The target is a phage metallopeptidase domain-containing protein from Bacillaceae.

Target sequence: MICFCEELDDEIYGLGGKVVILEGRDTILQAYGLKSGRYLELAGIDTRLLTMFYKSMMPGIDWFIVVYDYNQFCADQEVKEAIIWHELGHIENPVEKDQLSVECEIRCDELAIMRGYKEGMRRVLDMTQKMARALNNKLLDDMTSERLMRITG

Starting minibinder: NSYPFFHSYSAGGGGGDADEEVLAEQLHATLLYANQKLSKANDAEKRDIIRALFEKLKDNPRLMRLMKEFFKRENPEAYEILMRVEREANQ

A model of the two together, with the target as the first chain:
């Protein structure tokens, strides 16, 4: 099930296109290869880290931000805004599937920082690194460490 | 198959030529949203939505096939409208 949650204000975000936030738990589970939300609870994964950004093929809408749990996504405004600005960074910094680029992620992080959400971005990266370590995901841990260094440097 | 686990993923495509898997993910998200809109649409709006999707995808046979498979499975009424739109376009 997909639910419309909000349309981003073009005046605030300066988009040149329409971006909408959708809540789609099954869409997120499928995108990340998870069978159910129970695995997220057992692993202690913060669902705000499970955000997808898709180019729309629907006329009148240019992009979708898909979140797992919209209420949780909105719970910390600094984190919410950091994630939104990071995802919007991918408009100018697209990611090729199977081609992970820490530099691409850093450029998207820098957009969030430039818009005033450095603390929110740091919180996101701290949560990501904690998760990576709990899951023994060295690639994610190393990438996240580099992203954190760029914020603090 | 793309489980880059626990980081944001963007399917915006690189350099103008998007990976086929990226396009399929973009299409799937688009179709889920469109199907929700179709469930609330009147007959004229349904045709307008389906025609707009057809025009967007008509030059990509793989994405057109994926859309047909989606609607045949998830919204048979939308599938019948799509097939009618395609027949009219092929005259």
């Amino acid at each position: 099930m997909i639910c419309f949650c909000e349309e981003l204000d073009d005046e605030i975000y300066g988009l040149g296109g329409k971006v909408v936030i959708l809540e789609g738990r099954d869409t997120i589970l499928q995108a990340y290869g998870l069978k159910s939300g129970r695995y997220l609870e057992l692993a202690g994964i913060d669902t705000r880290l499970l955000t997808m950004f898709y180019k729309s093929m629907m006329p009148g809408i240019d992009w979708f931000i898909v979140v797992y749990d919209y209420n949780q996504f909105c719970a910390d405004q600094e984190v919410k805004e950091a994630i939104i600005w990071h995802e919007l960074g991918h408009i100018e910094n697209p990611v090729e599937k199977d081609q992970l680029s820490v530099e691409c992620e850093i450029r998207c992080d820098e957009l969030a920082i430039m818009r005033g959400y450095k603390e929110g971005m740091r919180r996101v990266l701290d949560m990501t690194q904690k998760m990576a370590r709990a899951l023994n995901n060295k690639l994610l841990d190393d990438m996240t460490s580099e992203r954190l260094m760029r914020i603090t440097g | 198959n793309s489980y880059p686990f626990f980081h944001s993923y963007s399917a915006g495509g690189g350099g103008g030529d998007a990976d086929e898997e990226v396009l399929a993910e973009q299409l799937h998200a688009t179709l889920l949203y469109a199907n929700q809109k179709l469930s609330k649409a009147n007959d004229a709006e349904k045709r307008d939505i389906i025609r707009a999707l057809f025009e967007k995808l008509k030059d990509n046979p793989r994405l057109m096939r994926l859309m047909k498979e989606f609607f045949k499975r998830e919204n048979p009424e939308a599938y019948e409208i799509l097939m009618r739109v395609e027949r009219e376009a092929n005259q």

All structures and binding outcomes described here are computed, not measured.

## Step 1: S2Q+P4R+H7R+A11E

Near the binder's N-terminus, Pro4 grazes target Leu100 and His7 grazes target Tyr32 and Leu100, while Ser2 and Ala11 have no lasting contacts. The variant is predicted to bind better and becomes the reference, the design on which later substitutions are made.

The binder repositions, bringing its Phe5 against target Tyr32 and Leu140. Gln2, Arg4 and Arg7 touch the target only lightly, and Glu11 stays free. Removing proline may steady the first helix, though no substitution can be credited alone.

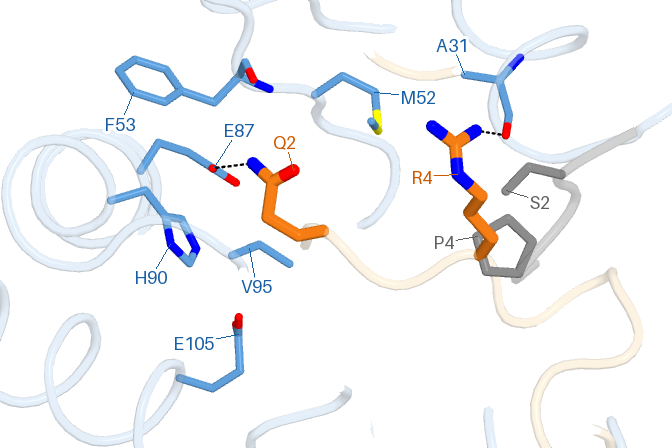
S2Q and P4R near target Ala31, Met52 and Glu87, with old side chains gray, new ones orange and target residues blue. Only one of the repeated predictions is pictured each time, with dashes for its possible hydrogen bonds; only those that persist from model to model count as bonds in the text.

## Step 2: F6Y+Q26E

Binder Phe6 lies against target Tyr32, Leu34, Tyr39, Ile45 and Leu135; Gln26, in the second helix, meets target Tyr54 and Lys55. Predicted affinity increases, and both substitutions are kept.

In an adjusted pose, Tyr6 retains Tyr32, Leu34 and Leu135. Glu26 adds a hydrogen bond to the backbone of target Lys55, and its negative charge may also suit that lysine.

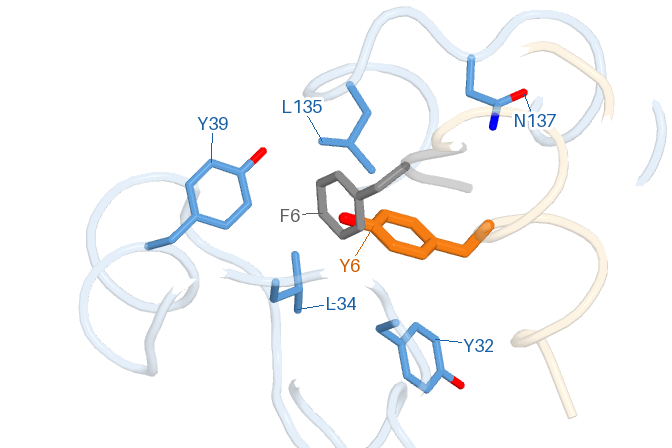
F6Y beside target Tyr32, Leu34 and Leu135.

## Step 3: Y6M+S8E+A52M+K56F

Binder Tyr6 rests on target Tyr32, Leu34 and Leu135, and Ser8 on Leu100. In the third helix, Ala52 and Lys56 meet target Pro59 and Met57. This combination comes out far behind in the prediction.

Met52 and Phe56 of the binder keep the same partners, but Met6 merely brushes target Asn137 and Leu140, and Glu8 loses contact. A loosened first helix may explain the drop.

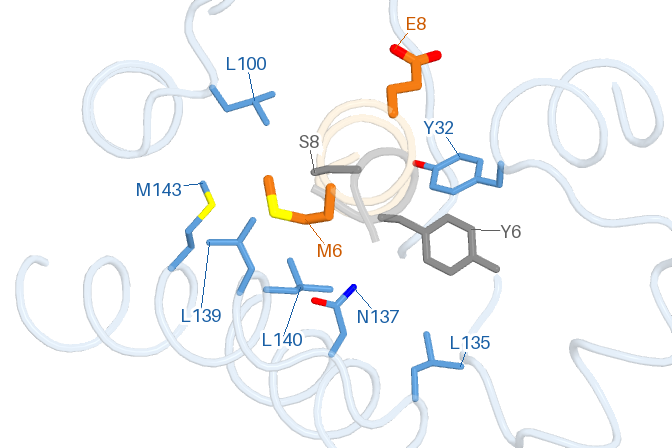
Y6M and S8E with target Tyr32, Leu100, Leu135 and Leu140.

## Step 4: N1T+Y3I+Y9L+G16Y

The backbone of binder Asn1 hydrogen-bonds to target His86 and Glu87. Binder Tyr3 engages target Ala31, Tyr32 and Met52, Tyr9 engages Leu135 through Asn137, and Gly16 is free. Predicted binding is essentially unchanged, so the reference stays.

Thr1 bonds instead to target Tyr32 and Thr51. Ile3 finds target Leu50 and Met131, Leu9 finds Leu100 and Leu139, and Tyr16 finds nothing. New hydrophobic contacts may offset the tyrosines' lost hydrogen bonds.

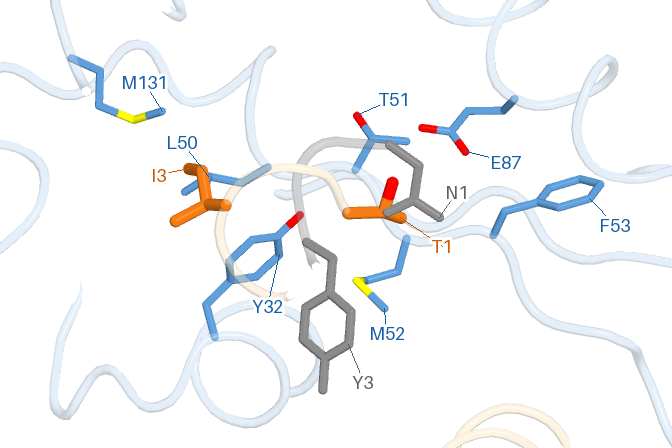
N1T and Y3I among target Tyr32, Leu50, Thr51 and Met131.

## Step 5: D17E+E26Q

Binder Asp17 sits in a loop without a partner, while Glu26 hydrogen-bonds to the target's Lys55 backbone. The pair is predicted to impair binding.

Glu17 is likewise unengaged. Gln26 still touches target Tyr54 and Lys55 but lacks the hydrogen bond, and binder Tyr3 loses contacts too. Together with step 2, this suggests that a carboxylate suits position 26.

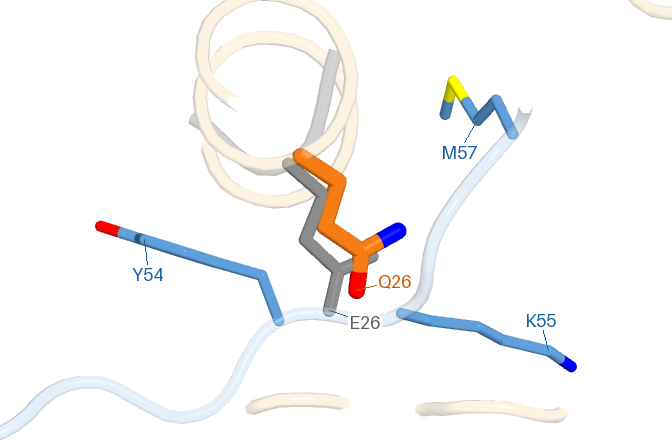
E26Q near target Tyr54, Lys55 and Met57.

## Step 6: E25V+I49M

Binder Glu25 lies against target Tyr54 and hydrogen-bonds to it; Ile49 touches target Met58. Predicted affinity decreases sharply.

Both replacements keep their neighbors, but valine's side chain cannot hydrogen-bond. The binder moves, and its Ala29 leaves Tyr54. Weaker anchoring at this tyrosine is a likely cause, although the more flexible Met49 may contribute.

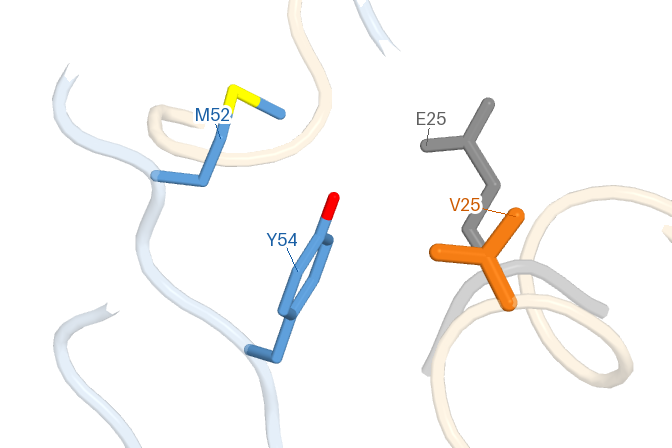
E25V beside target Met52 and Tyr54.

## Step 7: F5H+Q36L

Binder Phe5 contacts target Leu100, Glu105, Leu140 and Met143, and Gln36 hydrogen-bonds to the backbone of target Ile2. The variant comes out ahead in the prediction and becomes the reference.

His5 keeps all those partners except Leu140, while Leu36 only grazes target Ile2 and Phe4. Binder Asn1 gains a backbone hydrogen bond to target Thr51, and Tyr3 reaches target Leu50 and Met131. A polar ring may suit Glu105 better, but the two substitutions are not tested separately.

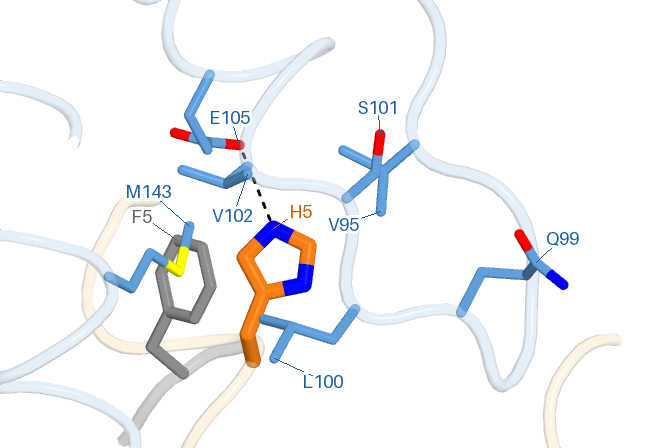
F5H among target Leu100, Glu105 and Met143.

## Step 8: N1Q+E26D

Binder Asn1 touches target His90 and bonds through its backbone to Thr51 and Glu87. Glu26 spans target Tyr54 and Lys55. The prediction hardly moves, and neither substitution is kept.

Gln1's backbone bonds to target Tyr32 and Glu87. The shorter Asp26 gives up Tyr54 but preserves the hydrogen bond to Lys55, suggesting that the carboxylate matters more than its reach.

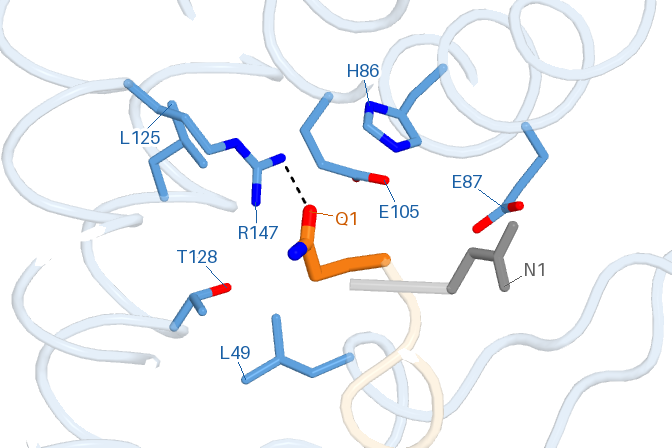
N1Q near target His86 and Glu87.

## Step 9: Q2S+Y6T

In the current reference, binder Gln2 leans on target Arg147 and Tyr6 on target Asn137. Predicted affinity holds level, leaving the reference in place.

Ser2 hydrogen-bonds to target Glu105 and Arg147, and Thr6 meets target Leu139 and Leu140, perhaps compensating for contacts lost by neighboring binder residues. Position 6 apparently need not be aromatic in this setting.

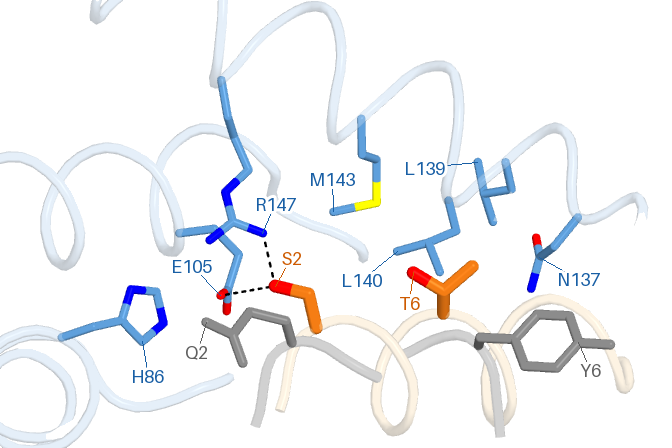
Q2S and Y6T with target Glu105, Leu139, Leu140 and Arg147.

## Step 10: R4L+K56V

Binder Arg4 touches target Met52, and Lys56 touches target Met57. The variant is predicted to bind about as well as the reference and is not retained.

As the binder resettles, Leu4 takes over target Tyr32 and Met131 from binder Tyr3 and also meets Leu140. Val56 contacts target Pro59. The hydrophobic patch seems to exchange one occupant for another without net benefit.

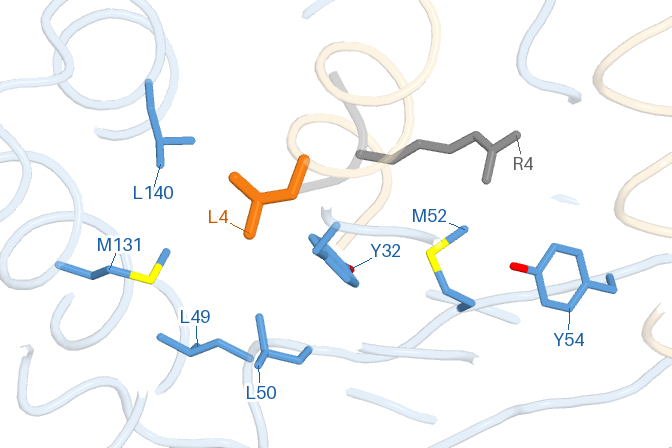
R4L among target Tyr32, Met52, Met131 and Leu140.

## Step 11: L32I+K56R

Binder Leu32 rests against target Ile2, and Lys56 against target Met57. With these conservative substitutions, the design is predicted to bind worse.

Both new residues keep their partners, yet binder Tyr33 loses target Leu22 and Met58, and Lys37 also loses Met58. Isoleucine's branch close to the backbone may disturb this stretch of helix, though Arg56 cannot be excluded.

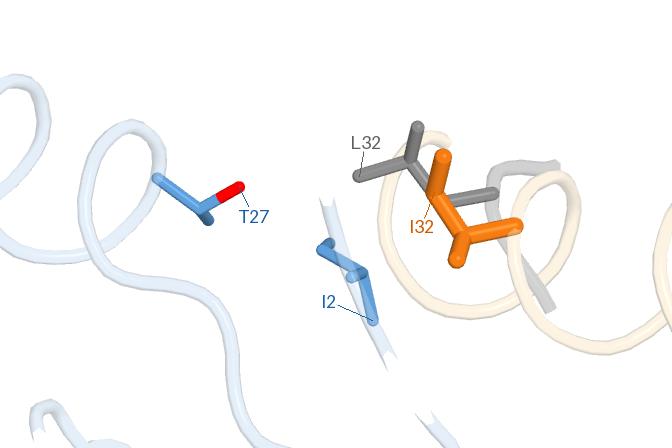
L32I beside target Ile2 and Thr27.

## Step 12: E26W+A29F

Binder Glu26 bonds to the target's Lys55 backbone, and both it and Ala29 lie against target Tyr54. The substitutions are predicted to impair binding severely.

Trp26 adds target Met57 and Phe29 adds target Thr27 and Val66, but the hydrogen bond to Lys55 disappears and the binder is displaced. The large rings probably crowd a closely fitted surface, so extra contact does not help.

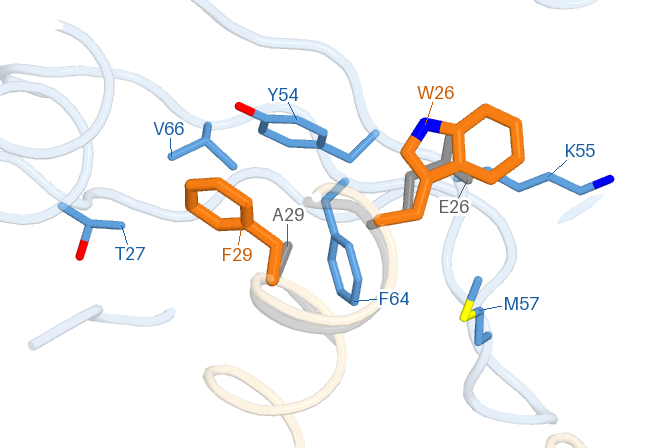
E26W and A29F near target Thr27, Tyr54, Lys55, Met57 and Val66.

## Step 13: T30V+L32I

Binder Thr30 nestles against target Met57 and Met58 and hydrogen-bonds to the Met57 backbone; Leu32 touches target Ile2. In the prediction, the variant falls far behind.

No reliable bound arrangement emerges, so new contacts cannot be assigned. Valine resembles threonine in shape but lacks its hydroxyl. Since L32I accompanies a milder decline in step 11, losing that hydrogen bond is plausibly the larger problem.

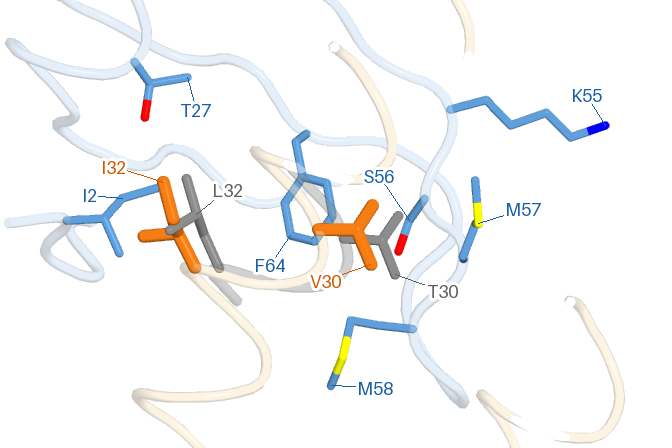
T30V and L32I with target Ile2, Met57 and Met58.

## Step 14: L27I+L57S

Binder Leu27 sits against target Met57, which binder Leu57 barely reaches. Predicted affinity decreases.

Ile27 and Ser57 make much the same contacts, so these do not explain the result. Both residues favor helices less than leucine does, which might weaken the binder's fold.

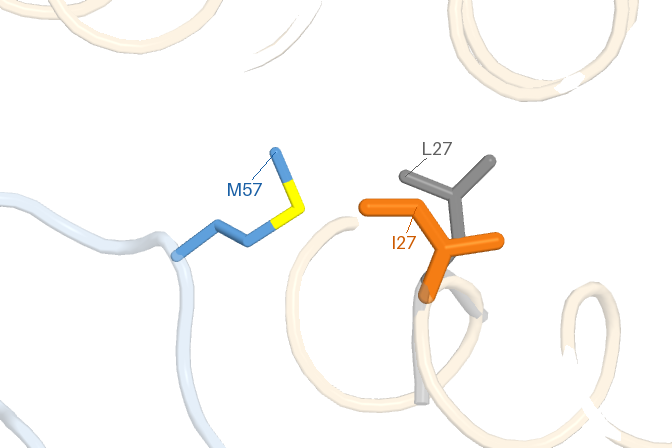
L27I beside target Met57.

## Step 15: Y9Q+G14R+Y33F+I49W

Binder Tyr9 touches target Leu139, and Gly14 grazes target Asp98. Binder Tyr33 fits among target Leu22, Met58, Ile61 and Phe64, with Ile49 also against Met58. The variant is predicted to bind worse.

Phe33 and Trp49 preserve those contacts, whereas Gln9 and Arg14 have no stable partners. Losing contact with Leu139 may matter, as may the missing hydroxyl at 33 or the added bulk at 49.

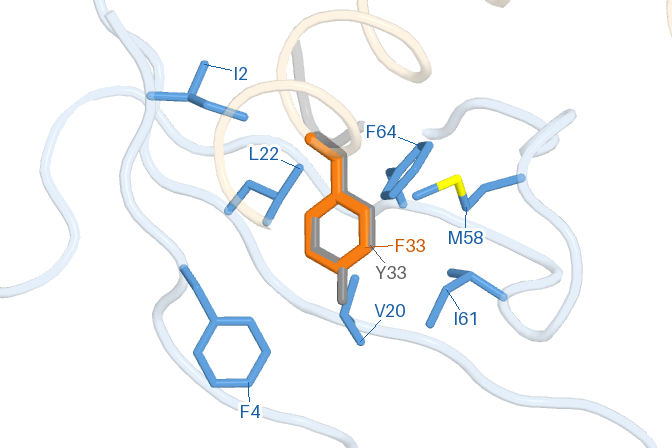
Y33F among target Leu22, Met58, Ile61 and Phe64.

## What the predictions favor

The best design is the reference from step 7, carrying S2Q+P4R+F5H+F6Y+H7R+A11E+Q26E+Q36L. It is predicted to bind far better than the starting minibinder, with a confidently modelled interface.

Final sequence: NQYRHYRSYSEGGGGGDADEEVLAEELHATLLYANLKLSKANDAEKRDIIRALFEKLKDNPRLMRLMKEFFKRENPEAYEILMRVEREANQ

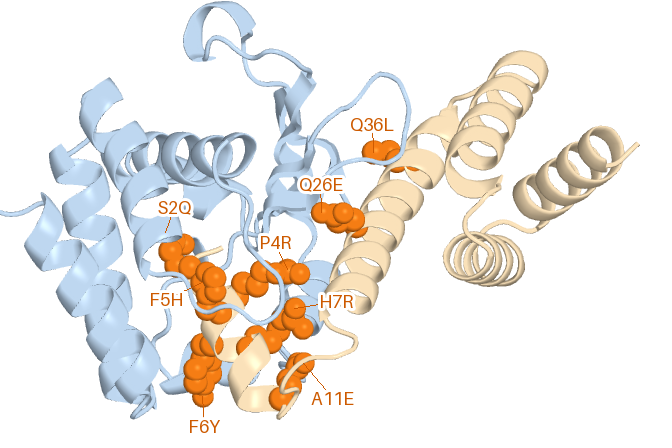
The final complex, with the target pale blue, the binder pale orange and side chains that differ from the start as orange spheres.

The predictions favor a second helix that combines hydrogen bonding with close packing along target residues 54 to 58. On the binder, this means glutamate at 25 for target Tyr54, an acidic residue at 26 for the Lys55 backbone, a small residue at 29, and threonine at 30 for the Met57 backbone. Binder Tyr33 occupies the hydrophobic site around target Leu22, Met58, Ile61 and Phe64, flanked by Leu27, Leu32 and Ile49, which are best left as they are.

The binder's N-terminal segment is more tolerant. It does well with a hydrophobic side chain at 3 or 4 against target Tyr32 and Met131, histidine at 5 near target Glu105, and tyrosine or leucine at 9 against target Leu139.

Because substitutions come in groups, these preferences are inferences. The modelled outcomes argue most strongly against replacing the hydrogen-bonding side chains at binder positions 25 and 30 with valine, placing large rings at 26 and 29, or pulling the first helix away from the target.